The nanobody covered a surface made of loop and strand residues on an Ig-like domain-containing protein from Gammaproteobacteria. All structures and outcomes were computed by a model, and none has been tested experimentally. Both chains are numbered sequentially, without antibody-specific numbering.

Target sequence: MNNHATRYGLWVLALSALSQPAQASTWQICRMDVRITEVVKRPYPQLQAQILKITPASATVECPEVGTTLTFTPETTDYQAPLPRRQWPGKGQSVRVDYRYLDGICKGDGNDYACRIKHYPLVDR

Starting nanobody: EVQLVESGGGLVQTGDSLRLSCAASGSPLSYLPAAWFRQAPGKQRELVARVSFSGSLKYADFAKVRFTISRDTAKQTVYLQMSSLRPEDTAVYYCAVNRGGTDYWGQGTQVTVSS

Folding the sequences together gives this model.
């Protein structure tokens, strides 16, 4: 029962053990009221909409600006799948998009870089 | 928890420059969204500048030319460099960061610009 590896474990505990680095990314949410202005067909179908109102989930969330154009593929409310085309809102309709994004660190060939995952679920009011 | 302490405010004259500092403790500033806000007496708190997780910058219209936000992760500090100060810039300036979906705020530093 000789375990010399146990002695090396004690050295790790002497360092600032409880200062865990914060996770670098959190979900950020912008609730957007938009009006559909166009269905763009190429290179693949997407909605274009004018942003009418934005409610950030907190003061520091990066949101698009009111009055600008949003181009997106609408998703189910749980943002797990694209919304079927027959369920897409039409031109002139106003809908709510719970735009959410997750910032993280992606790895390339030897370099880290910031990257963003985005979702555009439509939600009922 | 994140604790923020602003400093660098004071009384200055129109046309002066001033650098505000926001020292952070409790969590690293790397990749945390950070912002400066200000609140003048009798007015709502308004955004001055922000730096996103990726380092992208955004400024309020009044700040685009005269103010610069930056972040120094080695010193755990967010800066607001203000130049060509005007009396309408008089306000309490607040630093804020977002961690885990929650905004953390400093106590603010007063900037007063005399004519």
């Amino acid at each position: 029962m000789n375990n010399h590896a146990t002695r090396y474990g004690l050295w790790v505990l002497a360092l600032s053990a409880l200062s865990q680095p914060a996770q670098a990314s959190t979900w950020q949410i912008c609730r957007m009221d938009v009006r559909i202005t166009e269905v763009v067909k190429r290179p693949y179908p997407q909605l274009q909409a004018q942003i009418l109102k934005i409610t950030p989930a907190s003061a520091t969330v990066e949101c698009p600006e009111v009055g600008t154009t949003l181009t997106f593929t609408p998703e189910t409310t749980d943002y797990q799948a694209p919304l079927p085309r027959r369920q897409w809102p039409g031109k002139g309709q106003s809908v709510r998009v719970d735009y959410r994004y997750l910032d993280g660190i992606c790895k390339g060939d030897g370099n880290d870089y910031a990257c963003r995952i985005k979702h555009y679920p439509l939600v009922d009011r | 928890e994140v604790q923020l302490v602003e400093s660098g405010g004071g009384l200055v004259q129109t046309g002066d420059s001033l650098r505000l500092s926001c020292a952070a403790s409790g969590s690293p500033l790397s990749y945390l969204p950070a912002a400066w806000f200000r609140q003048a007496p009798g007015k709502q708190r308004e955004l001055v500048a922000r730096v996103s997780f990726s380092g992208s910058l955004k400024y309020a219209d009044f700040a685009k030319v005269r103010f610069t936000i930056s972040r120094d992760t080695a010193k755990q500090t967010v800066y607001l460099q203000m130049s060509s100060l005007r009396p309408e810039d008089t306000a309490v300036y607040y630093c804020a960061v977002n961690r885990g979906g929650t905004d953390y705020w400093g106590q603010g530093t007063q900037v007063t610009v005399s004519s």

Initially, binder Asn98 and Asp103 hydrogen-bonded to the target's Ser58–Thr60 loop, while framework Phe37 and Trp105 rested against its Ala59. Binder Phe53 covered target Asp103, Gly104, Ile105 and Ala114, binder Tyr31 also met Ile105, and binder Lys58 formed a salt bridge with target Glu65. Each variant was compared with the parent sequence, the best design up to that point.

The G100F replacement in CDR3 was read as a probable loss in predicted affinity. Binder Gly100 had only grazed target Thr26, and the variant could not be placed reliably, suggesting that this parent sequence accommodated the ring poorly.

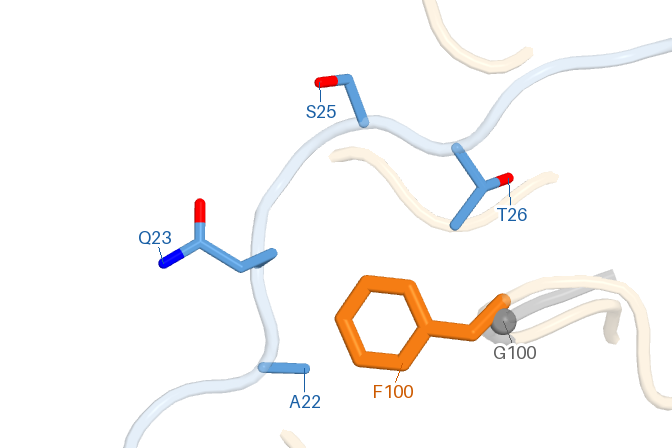
G100F near target Gln23, Ser25 and Thr26, with the old side chain gray, the new one orange and target residues blue. Here and below, any dashes link polar atoms that lie close in one sampled model; some don't hold up in repeat predictions, and the text doesn't count them.

Applied to the parent sequence, F53R/G101V was predicted to disfavor binding. Binder Gly101 had lightly touched target Thr26 and Ser58, and the variant had no dependable pose. Exchanging the Phe53 ring for a charge beside target Ile105 may have hurt, but the replacements were not separated.

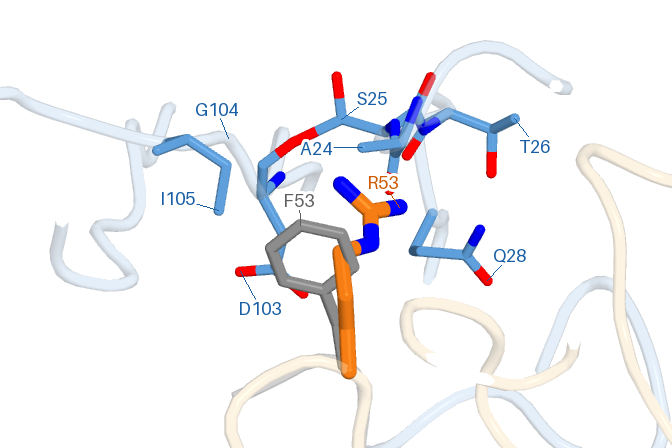
F53R near target Asp103, Gly104 and Ile105.

With N98Y in CDR3, the binder was expected to hold the target more loosely. No clear binding arrangement emerged, perhaps because tyrosine was too long to reproduce the asparagine's hydrogen bonds to target Ser58 and Thr60.

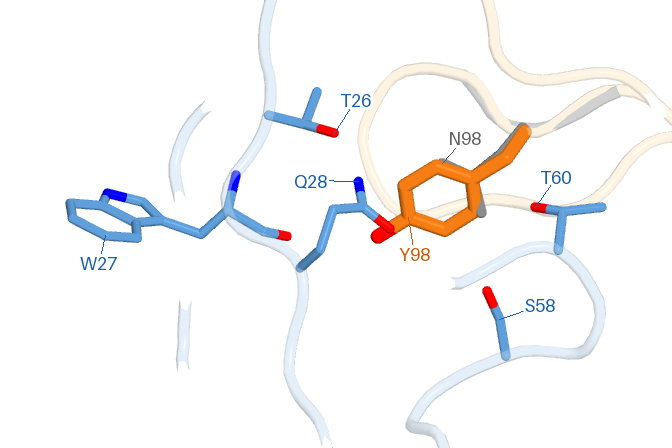
N98Y near target Gln28, Ser58 and Thr60.

Benchmarked against the parent sequence, D103N ranked lower for predicted binding. Binder Asp103 had hydrogen-bonded to target Ser58 and Thr60 and to the backbone of Ala59 and Thr60. The similarly sized but neutral asparagine left the pose uncertain, suggesting that the loop preferred a charged acceptor.

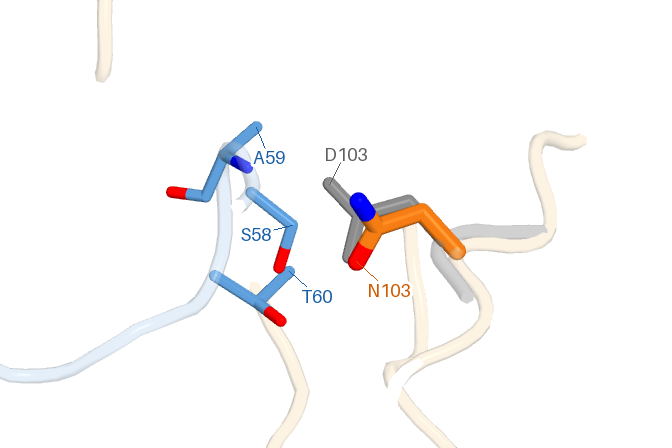
Binder D103N beside target Ser58, Ala59 and Thr60.

For S27T in CDR1, the prediction was a gain in affinity. Neither serine nor threonine touched the target consistently, so the contacts offered no explanation. The replacement was carried forward.

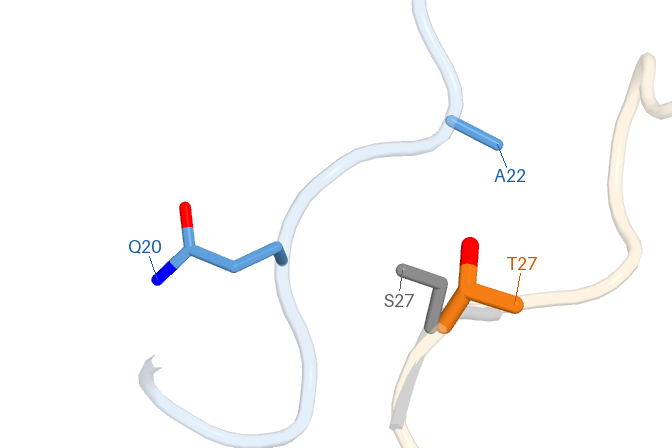
S27T with target Gln20 and Ala22.

Introducing F53Y/G100L disfavored binding in the model. In the parent sequence, binder Phe53 covered the strands around target Ile105, and the Gly100 backbone hydrogen-bonded to target Thr26. The variant could not be positioned with confidence, and either the added hydroxyl or the leucine could have been responsible.

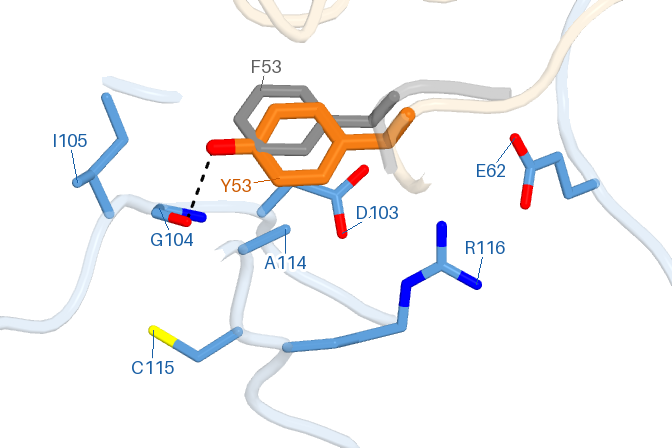
F53Y near target Asp103, Ile105 and Ala114.

Once S52R was introduced into CDR2, the binder was predicted to grip more tightly. Serine had scarcely reached target Glu62, whereas the long, positive arginine lay against it and formed a salt bridge. The pose also shifted: binder Phe37 moved from target Ala59 to Thr60, binder Arg50 hydrogen-bonded to the Thr60 backbone, and binder Arg99 met target Gln23. The gain may have reflected this wider adjustment, and S52R was retained.

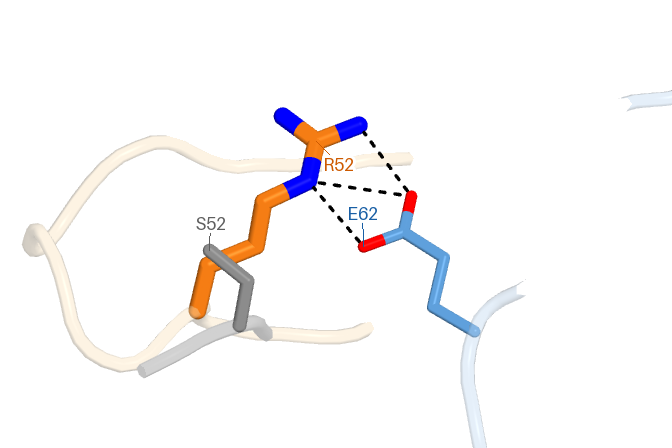
S52R beside target Glu62.

The N98T/G101T variant ranked below the parent sequence for computed binding. Binder Thr98 kept the hydrogen bond to target Thr60 and leaned on Ser58, while Thr101 only brushed target Ala57. The pose moved, separating binder Tyr31 and Phe53 from target Ile105 and bringing binder Arg52 near the like-charged target Arg116. These changes plausibly explained the loss, although neither replacement was isolated.

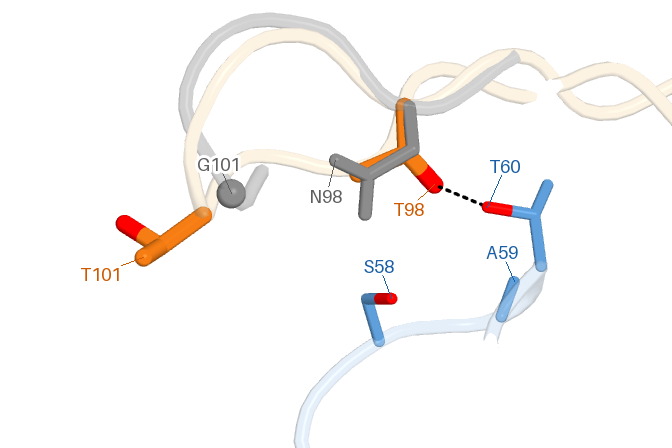
N98T/G101T near target Ser58, Ala59 and Thr60.

G100F, now on the parent sequence carrying S27T/S52R, was judged a probable loss in predicted affinity. The ring merely skimmed target Thr26. Binder Tyr31 lost target Ile105, Phe53 lost both Ile105 and Ala114, and binder Arg52 approached target Arg116. Here the ring appeared to disturb existing packing while adding little of its own.

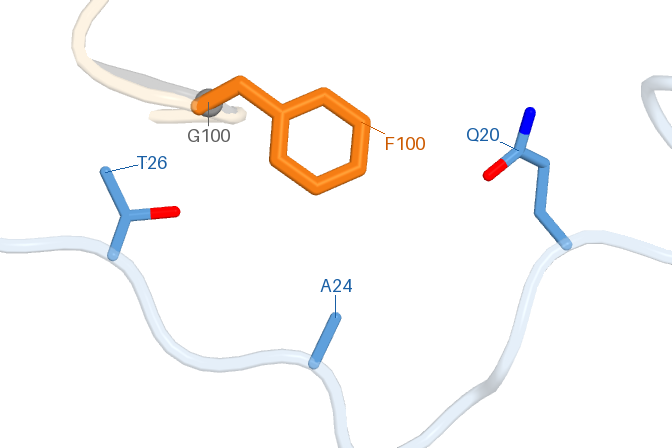
G100F near target Gln20, Ala24 and Thr26.

Applied together, R52N/F53Y strongly disfavored predicted binding, and no reliable pose was found. The pair removed the charge that had engaged target Glu62 and added a hydroxyl to the ring beside target Ile105. Their separate costs remained unknown.

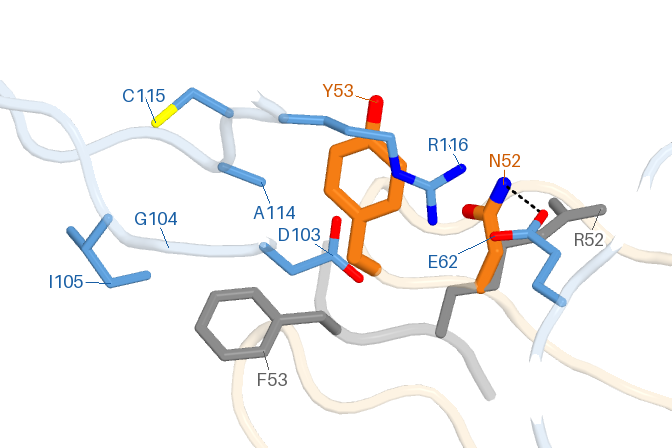
R52N/F53Y near target Glu62, Ile105 and Ala114.

With D103E, the binder was expected to hold the target more tightly. Glutamate kept the aspartate's hydrogen bonds and extended its packing from target Thr60 to Ser58 and Ala59. Binder Phe37 returned to Ala59, binder Arg50 bonded to the Ala59 backbone, and the Phe53 backbone bonded to target Glu62, although the Arg52 salt bridge was lost. The longer acid apparently seated the loop better, and it was kept.

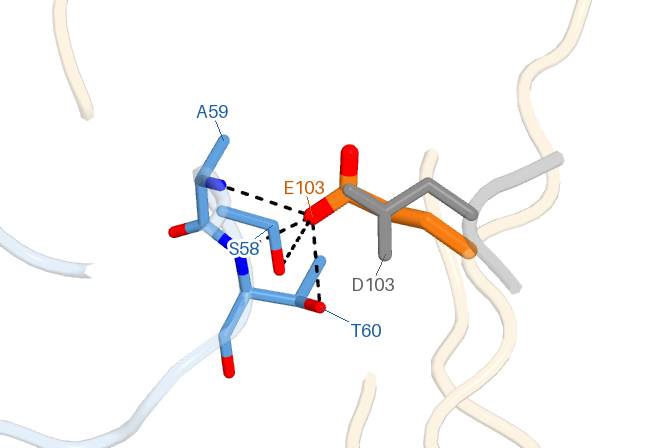
Binder D103E beside target Ser58, Ala59 and Thr60.

Measured against the parent sequence in the model, A96V ranked lower for binding. At the base of CDR3, valine pressed against target Thr60, which alanine had hardly touched. The added contact did not account for the loss, though crowding by the branched side chain was possible.

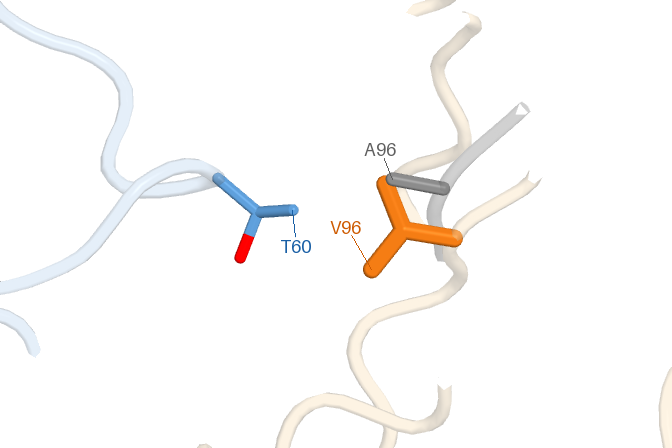
A96V beside target Thr60.

The reading for E103Y was a large loss in predicted affinity. The binder no longer had a well-defined pose, probably because a bulky, neutral ring could not replace the carboxylate's hydrogen bonds to the target's Ser58–Thr60 loop.

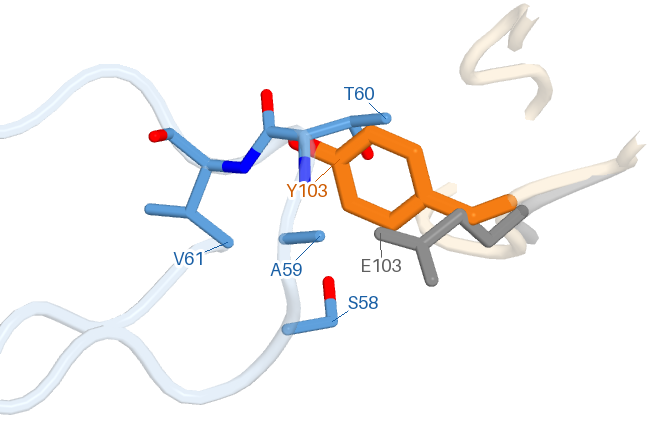
Binder E103Y near target Ser58, Ala59, Thr60 and Val61.

Applied to the parent sequence, Y31F/G100F was predicted to favor binding. Binder Phe31 kept the tyrosine's contact with target Ile105 and added Asp112, Tyr113 and Ala114. Phe100 preserved the backbone hydrogen bond with target Thr26 and now lay against target Ser25, Asp103, Gly104 and Ile105, while binder Phe53 reached target Cys115 and Arg116. The rings seemed to cover the strands jointly. Because G100F alone had lowered predicted binding in earlier parents, its fit may have depended on Y31F, D103E or both. The pair was carried forward.

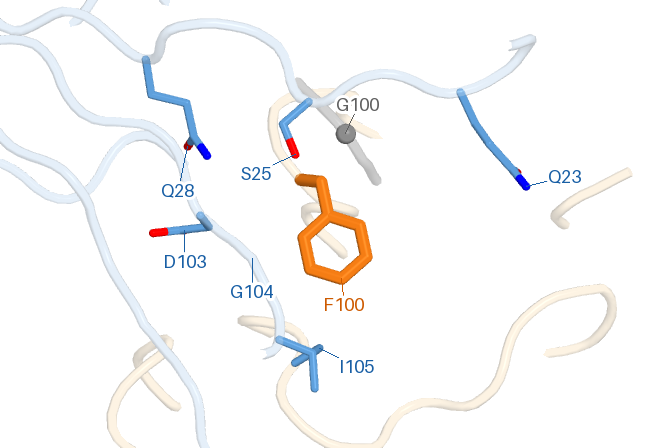
G100F near target Ser25, Asp103, Gly104 and Ile105.

With R99P in CDR3, the binder was modelled as binding far more loosely. Arginine's hydrogen bond to target Gln23 disappeared, and proline made no lasting contact. Binder Phe31 also lost target Tyr113, and binder Arg50 traded the backbone of target Val61 for that of Thr60. Proline may additionally have constrained the loop next to Phe100.

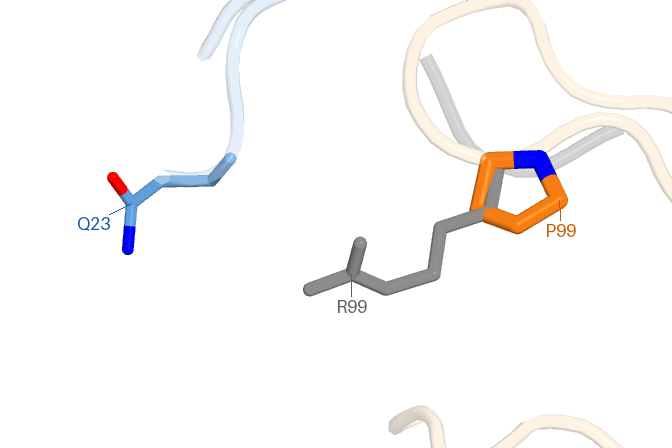
R99P near target Gln23.

Compared with the parent sequence, P33H ranked far lower for predicted binding. In CDR1, proline had just touched target Glu62, whereas histidine hydrogen-bonded to target Asp103. Binder Arg52 regained its salt bridge but neared target Arg116, Phe31 lost target Tyr113 and Ala114, and Arg50 lost its bond to target Val61. The new polar contacts apparently did not repay the disrupted packing.

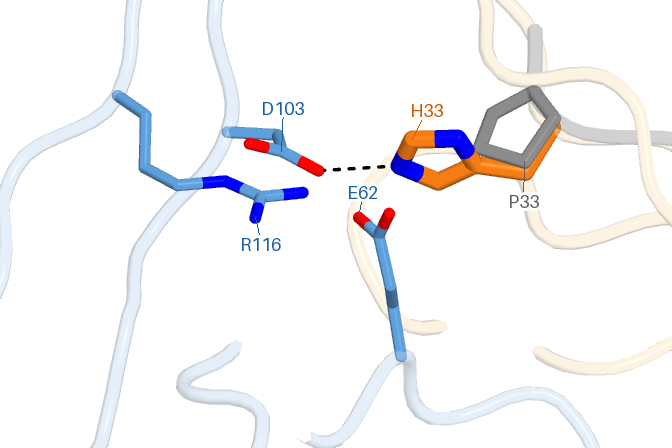
P33H near target Glu62, Asp103 and Arg116.

The best design carried S27T/Y31F/S52R/G100F/D103E. It had a confidently modelled interface and far better predicted binding than the starting nanobody.

Final sequence: EVQLVESGGGLVQTGDSLRLSCAASGTPLSFLPAAWFRQAPGKQRELVARVRFSGSLKYADFAKVRFTISRDTAKQTVYLQMSSLRPEDTAVYYCAVNRFGTEYWGQGTQVTVSS

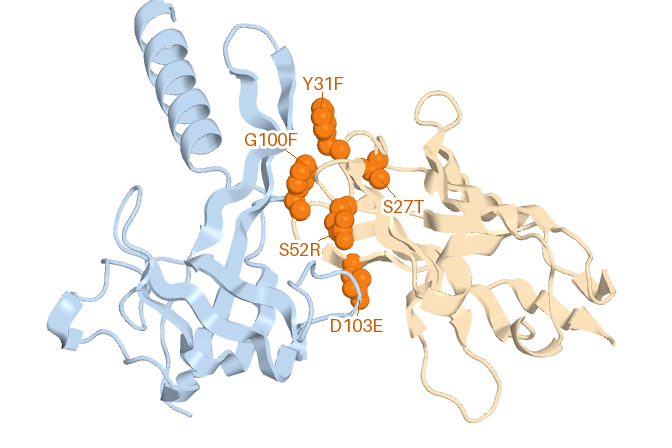
The final complex, with the target pale blue, the binder pale orange and side chains differing from the start as orange spheres.

Overall, the predictions favored an acid at binder position 103, preferably glutamate, and asparagine at 98 facing the target's Ser58–Thr60 loop, supported by binder Phe37, Arg50 and Trp105. Over the strands around target Ile105 and Ala114, they favored phenylalanines at binder positions 31, 53 and 100, the last only alongside the other retained replacements. Binder Arg52, Lys58 and Arg99 supplied long, positive side chains near target Glu62, Glu65 and Gln23, respectively, and threonine was preferred at binder position 27 for no evident reason. The predictions argued against neutral residues at binder position 103, tyrosine at 98, valine at 96, proline at 99 and histidine at 33, and against new contacts that came at the expense of the aromatic packing.